# Substitutions in a nanobody against DsrE

The binder covered a patch on the sulfur reduction protein DsrE made of two helices and the loops beside them. The helices presented arginine and lysine among aromatic side chains, while the loops offered glutamates and exposed backbone. All structures and outcomes here came from computational prediction, and none was confirmed by experiment.

Target: MKHLILLNDPPYGTERSFNGLRLAYALAKSDPESEITVFLMADAVLCAKTGQKTPEGFYNIERMLHRVFTVKGRVLMCGSGMDARGLTEAEVIEGASRSTMDKLAEATLAADKMLVF

Starting nanobody: QVQLVESGGGSVQAGGSLRLSCAASGQISDDLSMGWFRQAPGKEREGVAALFKFDGETYYADSVKGRFTVSLDNAKNTVYLQMNSLKPEDTALYYCAAFDDLVPNFLAESNYLYWGQGTQVTVSA

Structure prediction before any mutation:
């Protein structure tokens, strides 16, 4: 079953991207035959930026993306959103890929379920 | 669906050590978040140390960093709090807390659903 998880919110200041990544991981764990795609759009592209430091005790969204990789989830990023924020591919965690609106449309048409956070 | 039993509390002189244990039973997830909290008389309960089972990452309040160590025995589903260089201000009722998933802040008590009954630690001057 193909799941598309679209994230719009920044890594911090809300919990929507935190919860979207938590669900992506839980879906893959609950059904090992699931195909998980996470698409980072708008401020959510910053979730994939390397070198994030959070106060002691707080979640680290970079570590949550690594959790998604352990269940072979695919992480795609809106390239125009990266450019608008000055986020370069060199500053992005390994495993996350620059992508396009055309690719999002492709993933949307192919998905059995799409969830927007 | 997670039950927690603390043990290892007691009385010790300043500079001493104690090891607290928290045995978890029931529906234990590989994604268990576990925390140690304490409440001194007349004070609000505060986060002391925490651990995320998935990756073994640990967290510590500034007041205990370098003195306390949290660890996990996966085979026994038991989390330990090793408390060294104890001070009178460490005197408190110590609670083990858990949640069967990742939490936004491992040191915030509001994120934890399951709680033990607490074990008393008393540190005399």
């Amino acid at each position: 079953m193909k799941h598309l998880i679209l994230l719009n919110d920044p890594p911090y200041g809300t919990e929507r991207s935190f919860n979207g990544l938590r669900l992506a991981y839980a879906l893959a764990k609950s059904d090992p035959e699931s195909e998980i795609t996470v698409f980072l759009m708008a401020d959510a592209v910053l979730c994939a930026k390397t070198g994030q430091k959070t106060p002691e005790g707080f979640y680290n969204i970079e570590r949550m993306l690594h959790r998604v990789f352990t269940v072979k989830g695919r992480v795609l990023m809106c390239g125009s959103g990266m450019d608008a924020r000055g986020l370069t591919e060199a500053e992005v965690i390994e495993g996350a890929s620059r992508s396009t609106m055309d690719k999002l449309a492709e993933a949307t048409l192919a998905a059995d379920k799409m969830l927007v956070f | 669906q997670v039950q927690l039993v603390e043990s290892g509390g007691g009385s010790v002189q300043a500079g001493g050590s104690l090891r607290l244990s928290c045995a978890a039973s029931g529906q234990i997830s590989d994604d268990l978040s576990m925390g140690w909290f304490r409440q001194a008389p007349g004070k609000e309960r505060e986060g002391v140390a925490a651990l995320f089972k998935f990756d073994g990452e640990t967290y510590y309040a500034d007041s205990v960093k370098g003195r306390f160590t949290v660890s996990l025995d996966n085979a026994k589903n038991t989390v330990y709090l090793q408390m060294n260089s104890l001070k009178p201000e460490d005197t408190a009722l110590y609670y083990c807390a858990a949640f069967d998933d990742l939490v936004p802040n491992f040191l915030a008590e509001s994120n934890y659903l399951y709680w033990g009954q607490g074990t008393q630690v008393t540190v005399s001057a």

Numbering runs sequentially along each chain, without an antibody scheme. Each round was built on, and compared with, the baseline: the best design up to that point.

## Round 1: F52L

Binder F52, in CDR2, lay against target R67. In the F52L variant, the predicted hold on the target was far weaker. L52 found no stable contact, probably because leucine lacks the reach and flat face that let a ring rest against arginine.

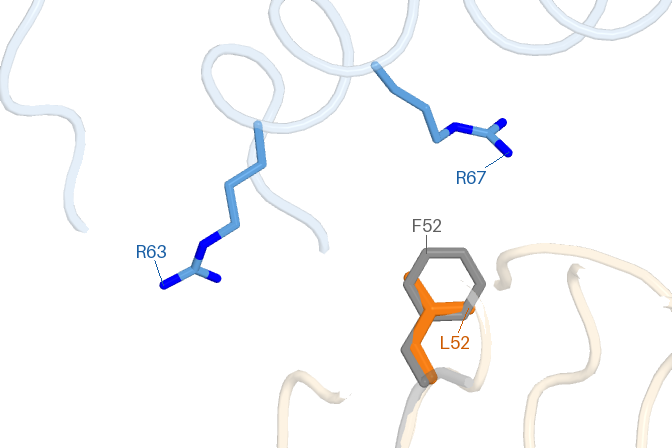
F52L near target R63 and R67, with the old side chain gray, the new one orange and target residues blue. Only one of the repeated predictions is pictured each time, with dashes for its possible hydrogen bonds; the description keeps to bonds found in a majority of the models.

## Round 2: D31N+T58V+D101S

Binder D31, in CDR1, touched target Y25 and formed salt bridges with K29 and R67. Binder T58 grazed target E56, and D101, in CDR3, paired with target R22. With these substitutions introduced, binding was predicted to weaken.

N31 only brushed target A26 and K29, S101 hardly reached R22, and V58 had no steady partner. Binder D30 picked up K29, but removing two acids facing a basic surface plausibly cost more.

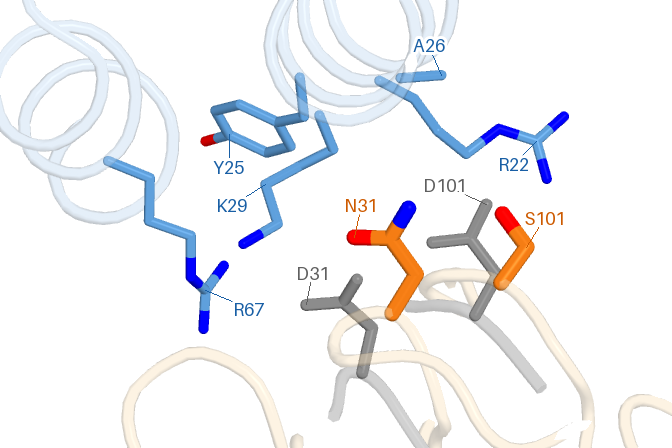
D31N and D101S with target R22, Y25, A26, K29 and R67.

## Round 3: L102F+F106L+L107F

In CDR3, L102 sat against target F18 and M64, F106 made a backbone hydrogen bond with target G57, and L107 touched target E56 and G57. With this trio, the modelled binder appeared to bind less tightly.

Those contacts survived, and F102 also reached target R67, while binder F52 lost it. The new ring may have displaced F52, though no substitution was isolated.

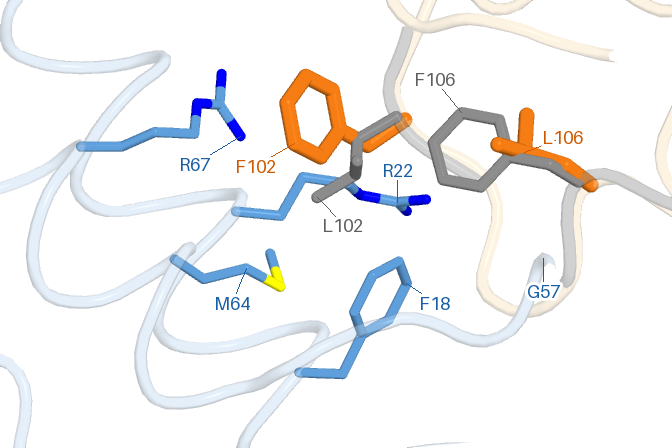
L102F and F106L with target F18, R22, G57, M64 and R67.

## Round 4: S29N+F54L+Y59V

Binder S29 skimmed target K29, and F54 rested on target Y25, R67 and T70. Binder Y59 lay over target E56 and G57 and hydrogen-bonded to R63. Bearing these substitutions, the binder was predicted to bind far less strongly. It could not be placed reliably on the target, so blaming the loss of two aromatic rings remained a guess.

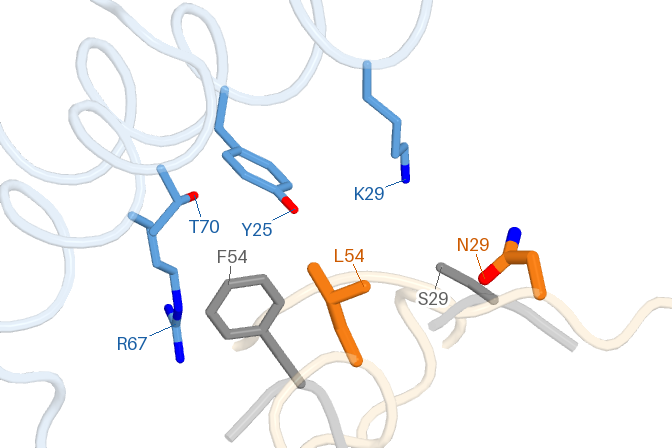
F54L and S29N with target Y25, K29, R67 and T70.

## Round 5: F52W+E57D

Binder F52 and E57 leaned on target R67 and R63, respectively. Judged against the baseline, F52W+E57D conferred greatly diminished predicted binding.

W52 touched both arginines and D57 gained a salt bridge with R63, while binder L107 came away from target E56 and G57. The local gains made so large a drop hard to explain.

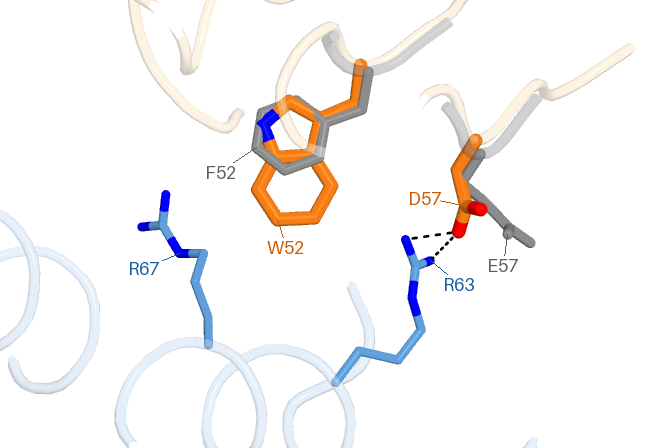
F52W and E57D with target R63 and R67.

## Round 6: D55W+E57D+L102I

Binder D55 formed a salt bridge with target R63, which E57 also touched, and L102 contacted target F18 and M64. This variant probably bound more strongly, according to the prediction, and became the baseline.

W55 spread across target R63, H66 and R67, D57 took over the salt bridge, and I102 added target R22, although binder Y59 lost its hydrogen bond to R63. Covering more helix while keeping a charge partner for R63 likely helped, but the credit belonged to the set.

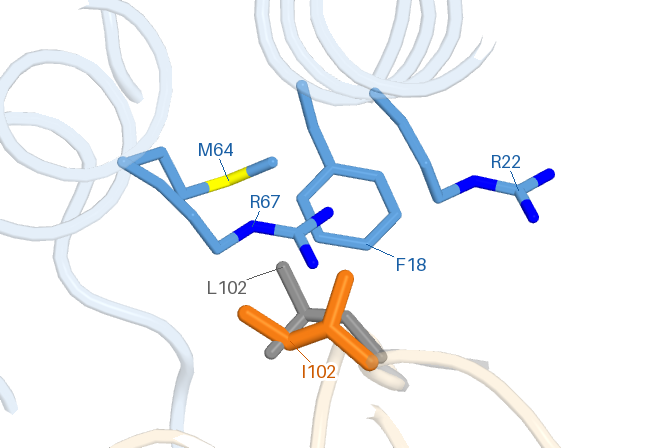
L102I with target F18, R22, M64 and R67.

## Round 7: S29D

Binder S29 lay just within reach of target K29. In the S29D variant, the computed hold was about the same, so the baseline stayed. D29 formed a salt bridge with K29, while binder L107 lost target E56. Exposed ion pairs often add little, since water already satisfies both charges.

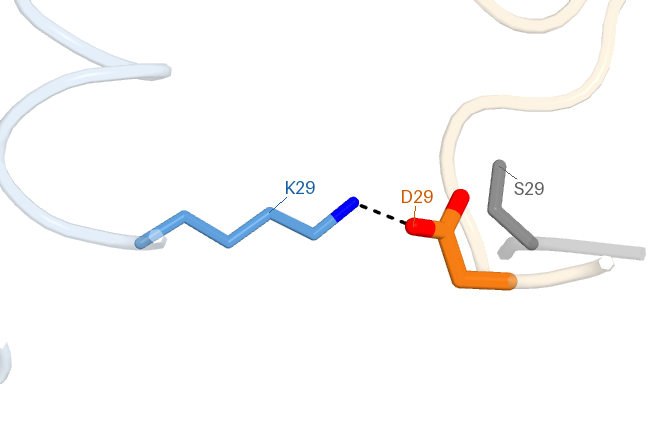
S29D with target K29.

## Round 8: F52Y+D57E+I102L

Binder F52 rested on target R67, D57 paired with target R63, and I102 touched target F18, R22 and M64. With tyrosine introduced and the other two positions reverted, binding was expected to weaken.

Y52 hydrogen-bonded to R67 instead of lying against it, E57 kept the salt bridge, and L102 lost R22. Reduced packing at either 52 or 102 could have been responsible.

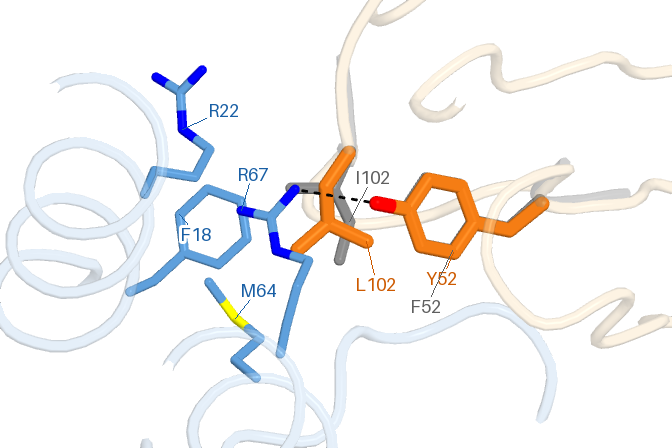
I102L and F52Y with target F18, R22, M64 and R67.

## Round 9: F52W

Binder F52 still sat against target R67. With F52W alone, the modelled binder appeared to bind more tightly, and this became the baseline.

W52 kept R67, while binder W55 gained contact with target T70 and a hydrogen bond to the R63 backbone. Binder Y59 and L107 let go of target E56. The larger ring may have settled W55 against the helix. That neighbor was absent in round 5, which could explain the contrast.

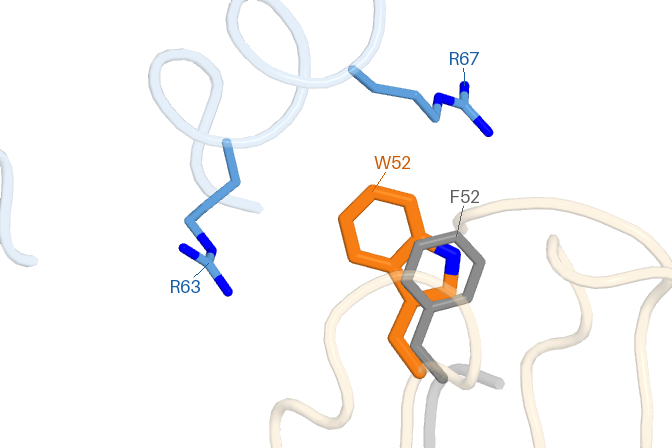
F52W with target R63 and R67.

## Round 10: F54L+N105D+L107M

Binder F54 spanned target Y25, R67 and T70, while N105 touched target F58 and L107 touched G57. Bearing these substitutions, the binder was computed to bind less strongly.

L54 retained only R67, D105 kept F58, and M107 scarcely met G57. Binder W55 also lost its hydrogen bond. Leucine seemed too small to bridge the two helices, although the other changes may have contributed.

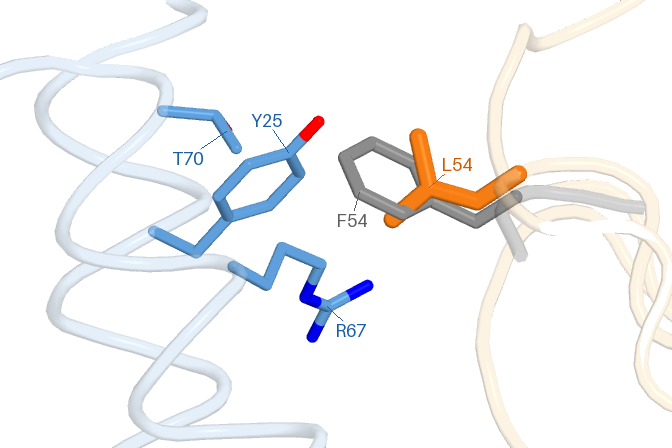
F54L with target Y25, R67 and T70.

## Round 11: Y59R

Binder Y59 lay against target G57. Relative to the baseline, Y59R conferred much poorer predicted binding.

R59 touched target E56 and G57 but formed no salt bridge. Binder W55 lost target T70, and I102 shifted from target R22 to R67. The tyrosine ring may have helped seat both loops, and a positive charge near target R63 may have been unwelcome.

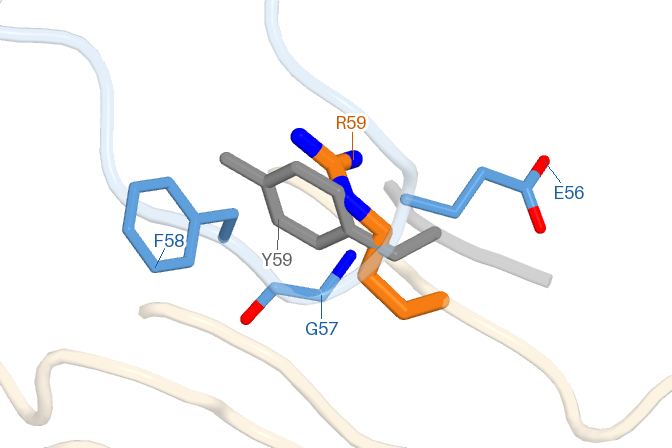
Y59R with target E56, G57 and F58.

## Round 12: S29D+W55H

Binder S29 grazed target K29, while W55 covered target R63, H66, R67 and T70 and hydrogen-bonded to the R63 backbone. The computation suggested this variant probably bound less strongly.

D29 again paired with K29. H55 touched and hydrogen-bonded to R63 alone, and binder F54 lost target Y25. Since S29D had been roughly neutral earlier, the smaller ring at 55 was the likelier cause.

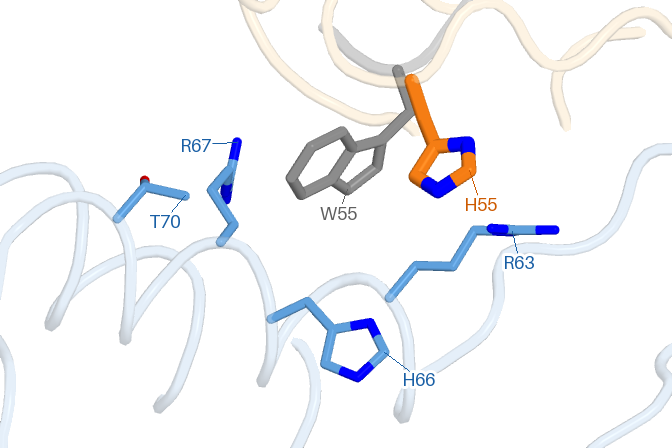
W55H with target R63, H66, R67 and T70.

## Round 13: F54M+D57E

Binder F54 contacted target Y25, R67 and T70, and D57 paired with target R63. In this variant, the predicted hold was weaker.

M54 kept Y25 and R67 but missed T70, E57 preserved the salt bridge, and binder W55 lost its hydrogen bond. Flexible methionine may have been a poor stand-in for a rigid ring, though the longer acid could also have mattered.

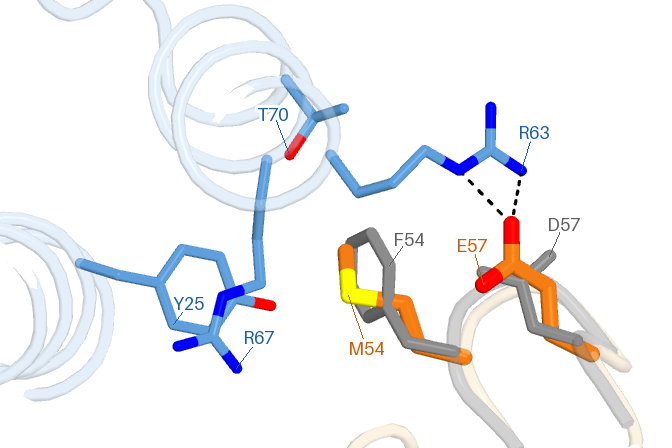
F54M and D57E with target Y25, R63, R67 and T70.

## Round 14: V103M+L107R

Binder V103 lightly touched target F18 and Y59, and L107 sat against target G57. When V103M+L107R was introduced, predicted binding weakened sharply.

M103 stayed marginal, and R107 hydrogen-bonded to the backbone of target E56. Binder W52 moved from target R67 to F58, and F54 lost target T70, suggesting that the binder had shifted along the helix.

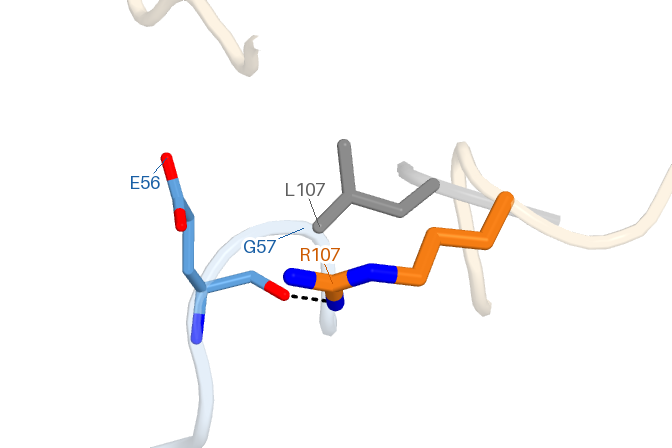
L107R with target E56 and G57.

## Round 15: F106W+L107Y

Binder F106 held target G57 through a backbone hydrogen bond, and L107 touched the same glycine. With both enlarged, the modelled binder appeared to bind far less tightly.

W106 kept the bond, but Y107 had no lasting contact. Binder W52 again left target R67, this time for G57 and F58, while F54 lost T70 and W55 lost its hydrogen bond. Extra bulk in CDR3 may have unseated CDR2.

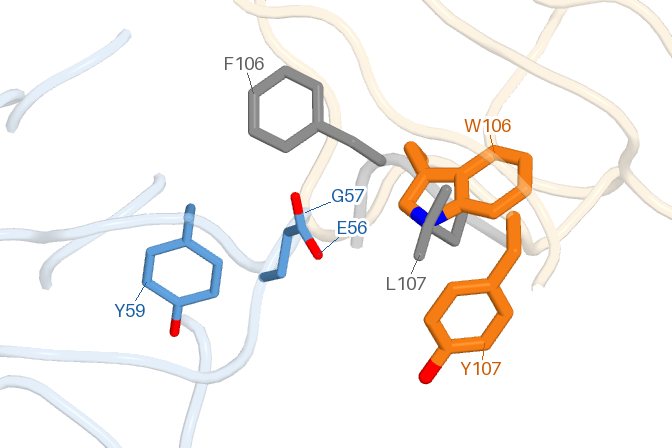
F106W and L107Y with target E56, G57 and Y59.

## Round 16: D31T+L107F

Binder D31 touched and hydrogen-bonded to target Y25 and paired with K29 and R67, while L107 contacted target G57. Bearing D31T+L107F, the binder was predicted to bind more strongly, and it became the baseline.

T31 hydrogen-bonded to R67, and neighboring binder D30 took over Y25 and K29. F107 covered target E56 and G57, and binder Y59 regained E56. The handover in CDR1 and broader loop coverage were both plausible contributors, but neither substitution was tested alone.

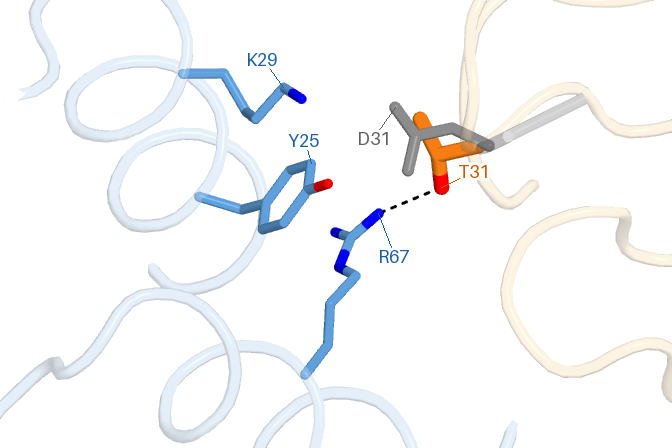
D31T with target Y25, K29 and R67.

## The resulting design

The best design carried D31T+F52W+D55W+E57D+L102I+L107F. Its interface was modelled with confidence, and its predicted binding was far better than the starting nanobody's.

Final sequence: QVQLVESGGGSVQAGGSLRLSCAASGQISDTLSMGWFRQAPGKEREGVAALWKFWGDTYYADSVKGRFTVSLDNAKNTVYLQMNSLKPEDTALYYCAAFDDIVPNFFAESNYLYWGQGTQVTVSA

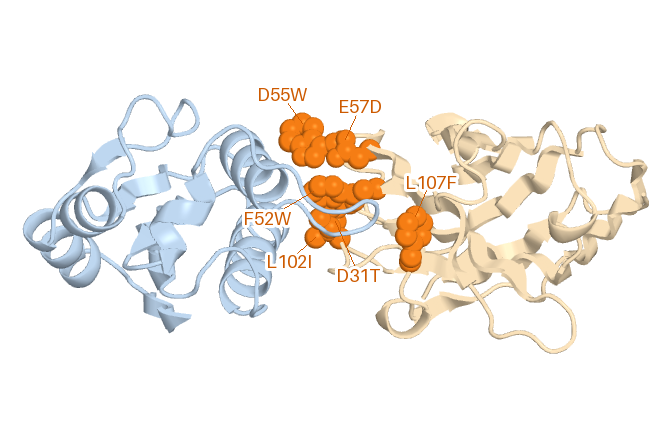
The whole final complex, with the target pale blue, the binder pale orange and side chains that differ from the start as orange spheres.

## What this target wants from a binder

The predictions favored broad aromatic faces in CDR2 against the helix running through target R63 to T70: tryptophan at binder 52 and 55, and phenylalanine at 54 reaching across to target Y25. Acids complemented the basic surface, with binder D30 meeting target K29, D57 meeting R63, and D101 meeting R22 and R67. Neutral threonine served at binder 31.

The favored design also placed binder I102 against target F18 and M64, and the rings of binder Y59 and F107 over target E56 and G57. Backbone hydrogen bonds ran from binder Y60, P104 and F106 to target E56, Y59 and G57, respectively, and binder K65 paired with E56.

The predictions disfavored leucine at binder 52 and arginine at 59. Variants with smaller rings or no ring at 54 or 55, or with arginine or tyrosine at 107, also fared worse, though always alongside other substitutions. An added salt bridge did not guarantee a predicted gain, and the value of a large side chain appeared to depend on its neighbors.